Scientist: The target is a DUF4258 domain-containing protein from Deinococcus: MKKAPHPAHRYRHTAEKVRERYGLRLTRAAYRDLCARIRADLAQDRLLTYPANGTRLFLHVPWRGVTLRLIWCPHTHLIITAHHPHARWERKRARRHARQEDRAA

The starting nanobody, numbered sequentially along its chain, is: EVQLVESGGRLVRTGGSLRLSCAASGSTSSISNIGWFRQAPGKEREVVALIQLRIDNIWHADFVKGRFTISRDNAKNTVYLQMNSLKPEDTAVYYCAALDTRTLQWYWGQGTQVTVSS

Computed backbone of the complex, before any changes:
């Protein structure tokens, strides 16, 4: 029995963060498309990646004219959440948010 | 197995320049994602710059954009971080890390200390 949240939970959480942090709407169909594209691009070694907590990866993924900073689970092939853009957000809230995202995952 | 060795960290004055090197050795054929990271005392480690070697895709964090440049020398299996216009807030231990895309294993160097005096 898997302990990871259901894909619907992953979608809703990610869509909420993309709206909050990028001002963009991520539909369920777009979420599934994006996960499939990420899986393919990782297999073709075409994405910038760096380590997140555990086996998860941070990804920089172009989408709709912005670059999304996402956390990816390589085991479930799902986006877990979206972080703030890596712009000049050094505020305490952004760091607290990143920790809470890891907890929600 | 992959070994990464950083070098070039030292004490420099504000406004100075420094080049860090990350030399990779061992079984490097599946290594294509390399990055520079830094960790200052009491702070979390943060990503500074990334290079994806297969497609020559490069990214720099906004707080270093225009000042730091990641680059590579394929003949020497070495990735560099050129650091210009250094500030005291750049003081940290700098690490390189690389992803083996076949195994999804990250390899880390031991770090090199950069200290920027006012």
């Amino acid at each position: 029995m898997k302990k990871a949240p259901h894909p619907a939970h992953r979608y809703r959480h990610t869509a909420e963060k993309v709206r909050e942090r990028y001002g963009l709407r991520l539909t369920r169909a777009a979420y599934r498309d994006l996960c499939a594209r990420i899986r393919a691009d990782l297999a073709q070694d075409r994405l910038l990646t760096y380590p997140a907590n555990g086996t998860r990866l941070f990804l920089h993924v172009p989408w709709r004219g912005v670059t999304l900073r996402l956390i990816w689970c390589p085991h479930t092939h799902l986006i877990i959440t979206a972080h703030h853009p890596h712009a000049r957000w050094e505020r305490k809230r952004a760091r607290r948010h990143a920790r809470q995202e890891d907890r929600a995952a | 197995e992959v070994q990464l060795v950083e070098s070039g960290g030292r004490l420099v004055r504000t406004g100075g320049s420094l080049r860090l090197s990350c030399a990779a050795s061992g079984s490097t054929s599946s290594i294509s994602n390399i990055g520079w990271f830094r960790q200052a005392p009491g702070k979390e480690r943060e990503v500074v710059a990334l290079i994806q070697l297969r497609i020559d895709n490069i990214w720099h964090a906004d707080f270093v954009k225009g000042r730091f440049t990641i680059s590579r020398d394929n003949a020497k299996n070495t990735v560099y971080l050129q650091m210009n216009s250094l500030k005291p807030e750049d003081t940290a231990v700098y690490y390189c890390a690389a992803l083996d895309t076949r195994t999804l294993q990250w390899y880390w160097g031991q770090g090199t200390q950069v200290t920027v005096s006012s």

Colleague: Every structure and outcome here is a prediction from modelled complexes, not a measurement.

Scientist: Can I order the binder with N33L without worrying about losing binding?

Colleague: No, predicted binding drops sharply. In CDR1, N33 hydrogen-bonds to the target's L47 and T49 backbone and the T49 side chain. Leucine's side chain cannot make those bonds, which may be why no reliable pose emerges.

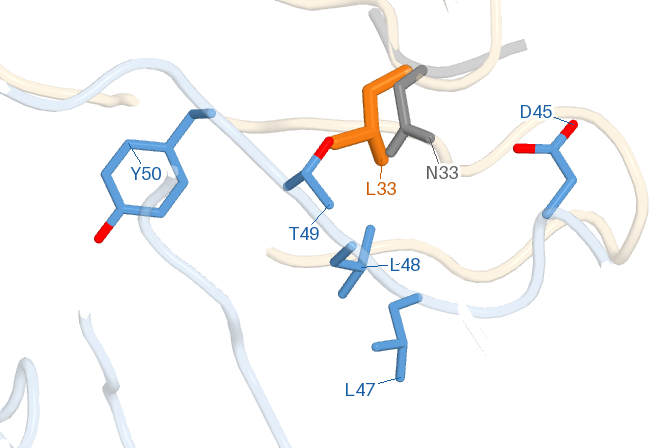
N33L is overlaid on the earlier pose, with the old side chain gray, the new one orange, and target D45 and L47 through Y50 blue. In every panel, a dashed line is a polar contact in that particular model; only those that persist from model to model count as bonds in the text.

Scientist: What does N33L+N57R+L99F do to the interaction?

Colleague: It is predicted to loosen it. In a shifted pose, binder L33 rests against target L48 and T49, R57 reaches target E101, and F99 meets target L42, T49 and L57. That packing may not repay the hydrogen bonds lost from binder N33 and Q52.

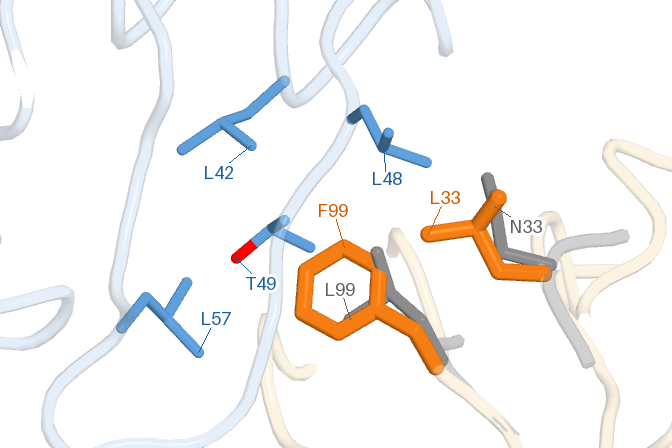
N33L and L99F appear near target L42, L48, T49 and L57, with the old binder overlaid on the new pose.

Scientist: Choose one label for L50F+R54V+T101Y: beneficial, detrimental or neutral.

Colleague: Neutral, by prediction. The pose moves, and binder F50 keeps leucine's contact with target Y50 but not L48. Binder V54 loses arginine's bond to the target's Q44 backbone, while Y101 lies against target D45 as threonine does. New contacts from binder Q52 and W59 may compensate.

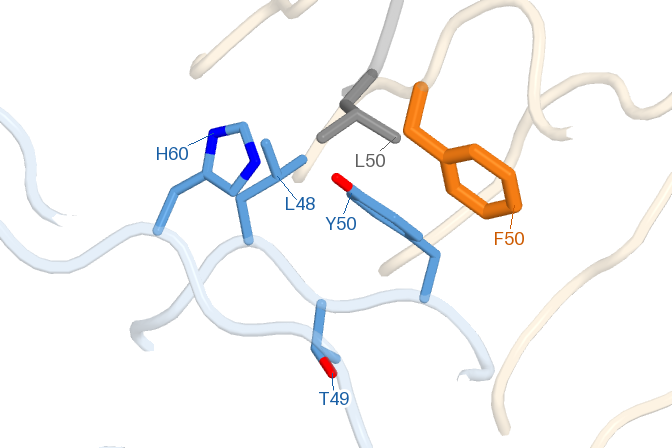
L50F is shown with target L48, T49, Y50 and H60.

Scientist: Does T101S make the binder stick better?

Colleague: No, predicted binding stays roughly where it is. This CDR3 position gives up a methyl group and trades packing against target D45 for a hydrogen bond to it, apparently an even exchange.

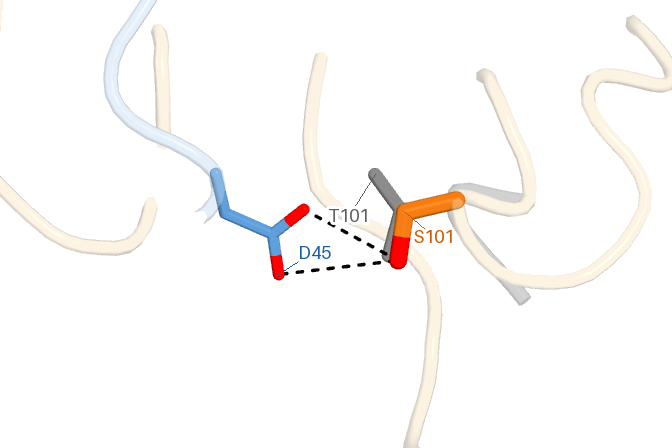
T101S is shown beside target D45.

Scientist: Can I order R54D+I55L+T101E without losing binding?

Colleague: No, binding is expected to fall steeply, and there is no dependable pose. In the running best, binder R54 and T101 both touch target D45, and I55 touches target R46. Two new carboxylates near D45 could repel it, though the leucine's share is unknown.

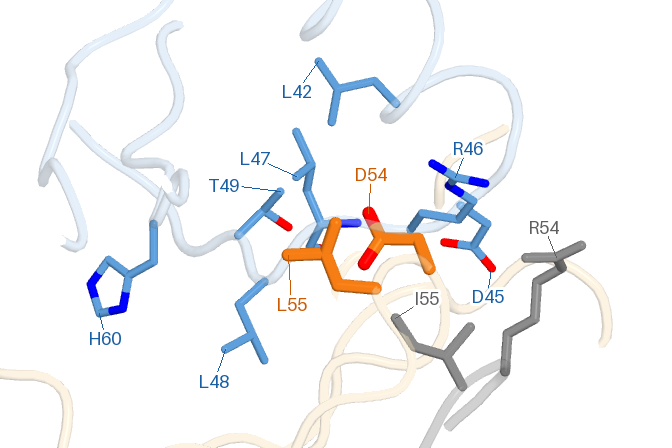
R54D and I55L are overlaid on the earlier pose near target D45, R46, L47 and L48.

Scientist: Say what Q52E+T101M+L104V does to the interaction.

Colleague: It loosens the modelled interaction and leaves the pose uncertain. In CDR2, Q52 hydrogen-bonds to the target's D45 backbone, while in CDR3, T101 touches that aspartate and L104 grazes target P74. Glutamate removes a hydrogen-bond donor and adds negative charge near D45, a plausible cause that this variant doesn't isolate.

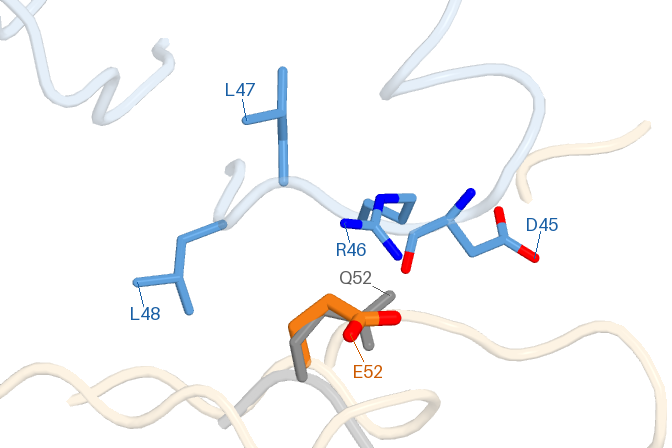
Q52E is shown with target D45, R46, L47 and L48.

Scientist: Is T28I beneficial, detrimental or neutral?

Colleague: Neutral in the prediction. Neither side chain at this CDR1 position makes lasting contact with the target, so added hydrophobicity probably has nothing to act on. The starting design remains the running best.

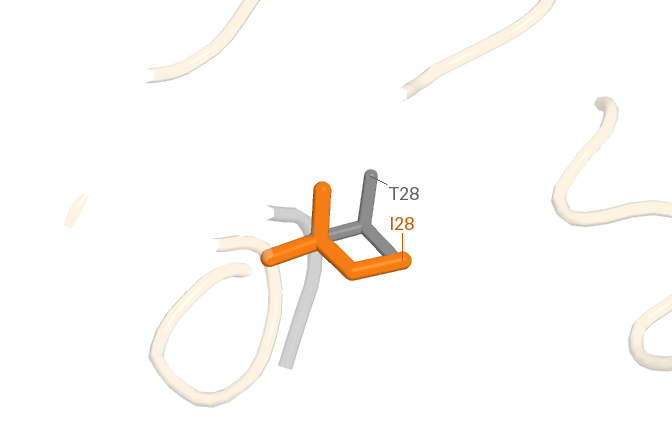
T28I is shown with no target residue close enough to draw.

Scientist: Does N57R help the binder stick?

Colleague: Yes, it improves predicted binding and joins the running best. Both side chains at this CDR2 position lie against target L48, and binder W59 loses its own contact with that leucine. The contacts don't explain the gain.

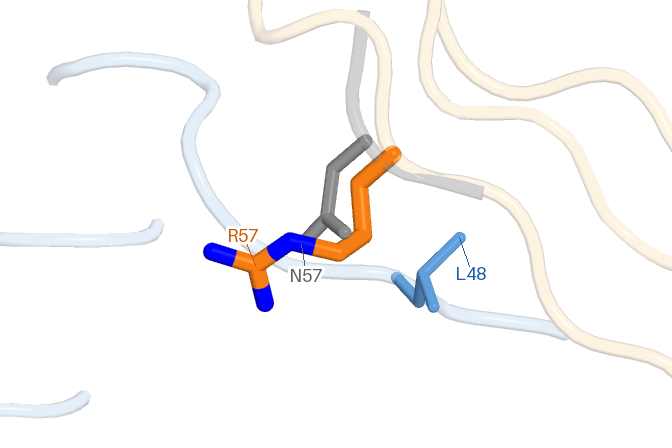
N57R is shown beside target L48.

Scientist: Can I add I55V without losing binding?

Colleague: No, binding is expected to drop. In CDR2, I55 leans on target R46, whereas valine, one carbon smaller, only brushes target D45. The pose moves and binder N33 loses its bonds to the target's L47 and T49 backbone, so isoleucine's reach may help seat the loops.

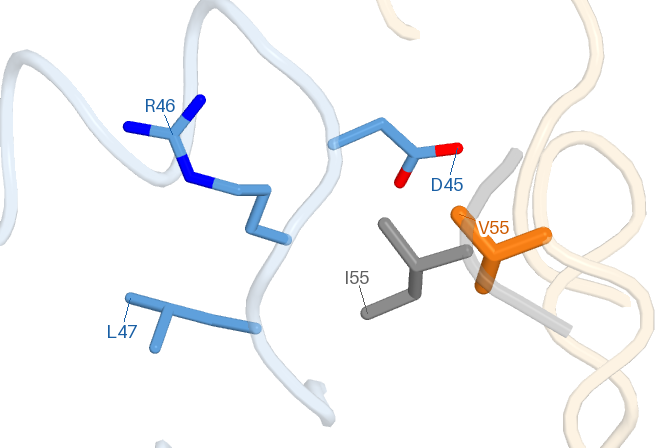
I55V is shown with target D45, R46 and L47.

Scientist: What does N33R+T101S+W106F do to the interaction?

Colleague: It loosens it greatly in the model. Binder R33 gains a salt bridge to target D45 but loses the bond to the T49 backbone. With the pose shifted, binder S32 and Q52 each lose a bond to D45, S101 disengages, and F106 lacks tryptophan's contact with target T49. One salt bridge seems poor compensation for that network.

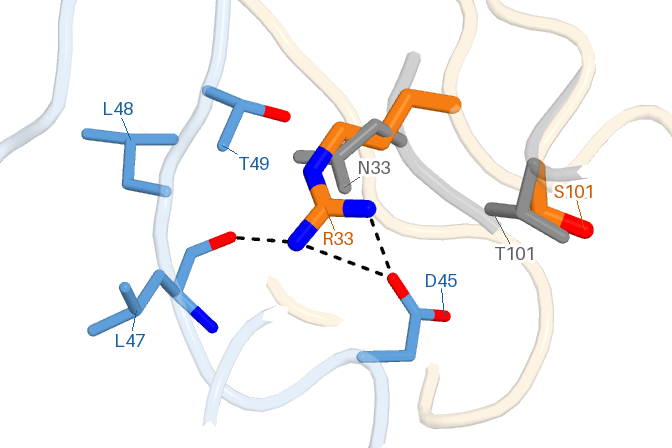
N33R and T101S are shown with target D45, L47, L48 and T49.

Scientist: Choose a label for N33Q+Q52R+R57E: beneficial, detrimental or neutral.

Colleague: Detrimental, as computed. Binder Q33 keeps both backbone bonds, but R52 holds target D45 only through its backbone, and E57 leaves target L48 for R91. Binder I55 also loses target R46 as the pose moves. Any of the three replacements could contribute.

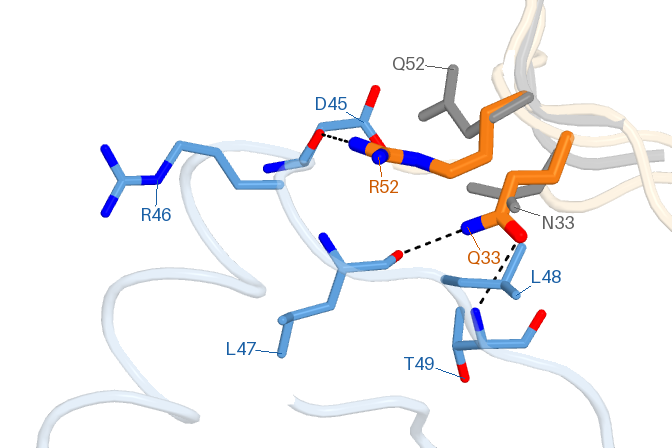
Q52R and N33Q appear along target D45 through T49, with the old binder overlaid on the new pose.

Scientist: Does W106F alone make the binder stick better?

Colleague: Yes, predicted binding improves greatly, and the running best now carries N57R+W106F. The smaller CDR3 ring still covers target T49, Y50 and P51. Binder L99 gains contact with target T49, and L104 with target L57, although N33 loses a backbone bond. Phenylalanine may let the loop settle closer. This suggests the loss with N33R+T101S+W106F comes from the other replacements or the combination.

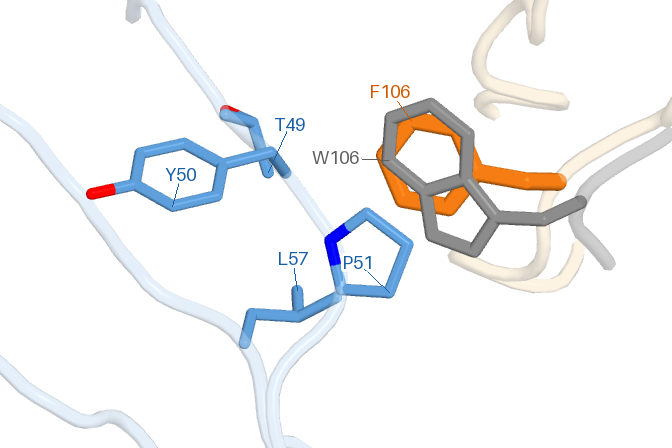
W106F is shown with target T49, Y50, P51 and L57.

Scientist: Can I order Q52R on that background without risking binding?

Colleague: No, predicted binding falls sharply. Here binder Q52 hydrogen-bonds to the target's D45 side chain and the D45 and L47 backbone. Arginine trades these for a bond to the R46 backbone, the pose shifts, and binder R54 loses its salt bridge to target D45. Despite its attractive charge, arginine probably fits this spot poorly.

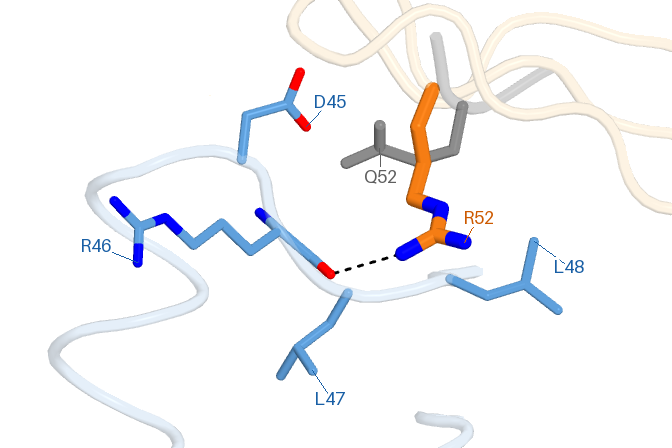
Q52R is shown with target D45, R46, L47 and L48.

Scientist: Say what S30G+R54K+L99I does to the interaction.

Colleague: It is predicted to loosen it. Binder K54 bonds to the target's Q44 backbone instead of forming the D45 salt bridge, G30 loses a glancing contact with that aspartate, and I99 moves from target T49 to L57. Binder S32 and Q52 also lose bonds to D45, so a poorer hold there may be responsible.

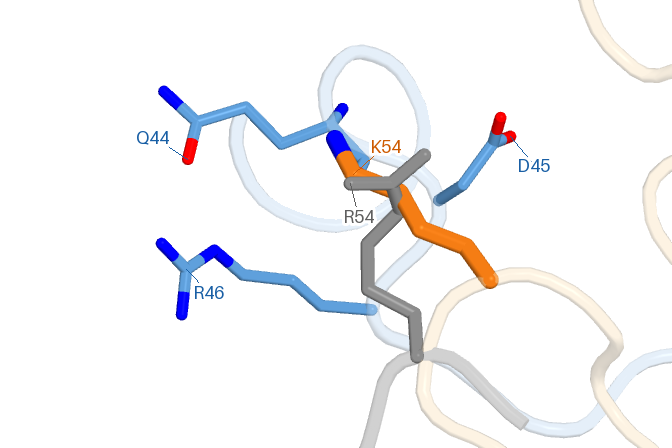
R54K is shown with target Q44, D45 and R46.

Scientist: Which label fits L99V: beneficial, detrimental or neutral?

Colleague: Detrimental, by prediction. The shorter, branched CDR3 side chain meets target Y50 and P51 instead of T49. As the pose adjusts, binder F37 loses target P51, and binder S32 and Q52 lose bonds to target D45, which may outweigh the new packing.

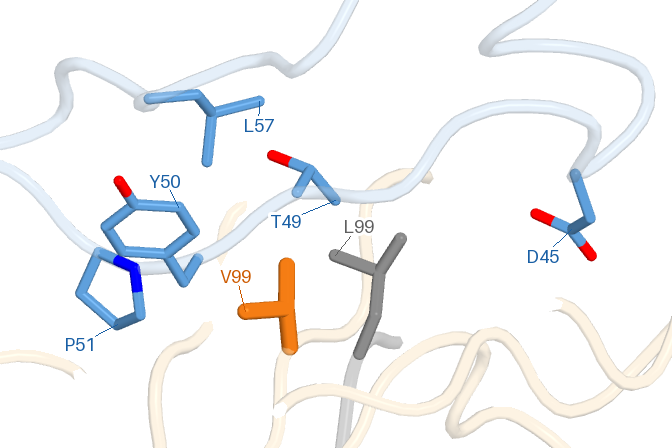
L99V is shown with target D45, T49, Y50, P51 and L57.

Scientist: Does N33S+Q52K+W59Q make the binder stick better?

Colleague: No, predicted binding is much worse, with no trustworthy pose. The variant removes both amides that bond to the target backbone, plus the CDR2 tryptophan lying against target H60 and H86. Each loss could matter, but their effects can't be separated.

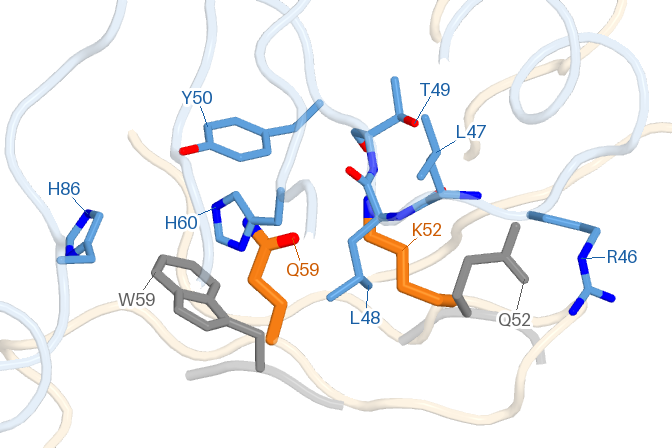
Q52K and W59Q are overlaid on the earlier pose near target R46 through Y50, H60 and H86.

Scientist: Can I order L53P+L99V+D100L without losing binding?

Colleague: Yes, binding is expected to improve, and this becomes the running best. In a shifted pose, binder V99 spans target T49, Y50, P51 and L57. Binder N33 regains its bond to the target's L47 backbone, though S32 and Q52 each lose a bond to target D45. Binder positions 53 and 100 make no lasting contact before or after. Since L99V alone fares worse, one or both may help by reshaping the loops.

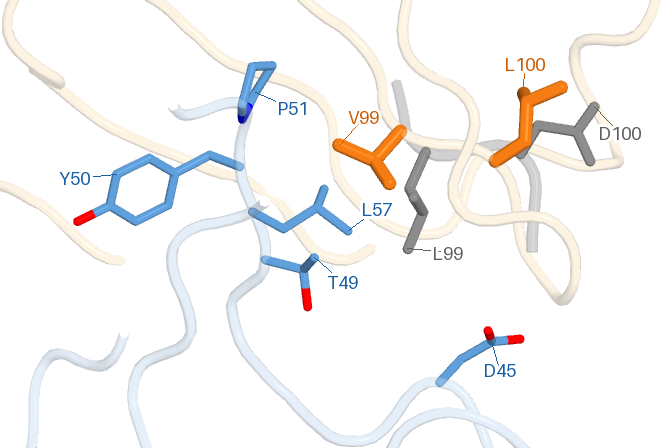
L99V and D100L are shown with target D45, T49, Y50, P51 and L57.

Scientist: Which design is best overall?

Colleague: The one carrying L53P+N57R+L99V+D100L+W106F, which has a confidently modelled interface and is predicted to bind far better than the start: EVQLVESGGRLVRTGGSLRLSCAASGSTSSISNIGWFRQAPGKEREVVALIQPRIDRIWHADFVKGRFTISRDNAKNTVYLQMNSLKPEDTAVYYCAAVLTRTLQFYWGQGTQVTVSS

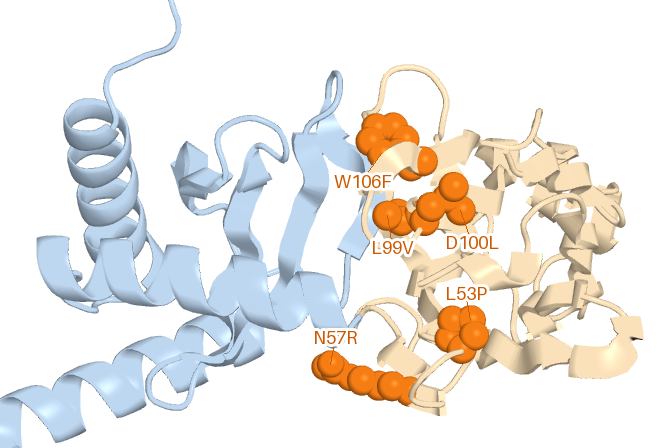
The final complex shows the target in pale blue and the binder in pale orange, with side chains that differ from the start as orange spheres.

Scientist: What does this target want from a binder?

Colleague: The predictions favor neutral amides at binder N33 and Q52, bonding to the target backbone between D45 and T49. Around target D45, they favor binder R54 for a salt bridge and isoleucine over valine at 55, while 101 accepts threonine or serine. Arginine is preferred to asparagine at binder 57, for unclear reasons.

They also favor hydrophobic cover over target Y50, P51 and L57, from framework F37, V47 and W108 and CDR3 V99, L104 and F106, with binder W59 against target H60 and H86. Phenylalanine at 106 gives the clearest single gain, while valine at 99 is favored only alongside P53 and L100.

They argue against leucine at binder 33, arginine at 52 and, less certainly because those replacements come in combinations, acidic side chains near target D45. Every variant that replaces binder N33 or Q52 is predicted to bind worse.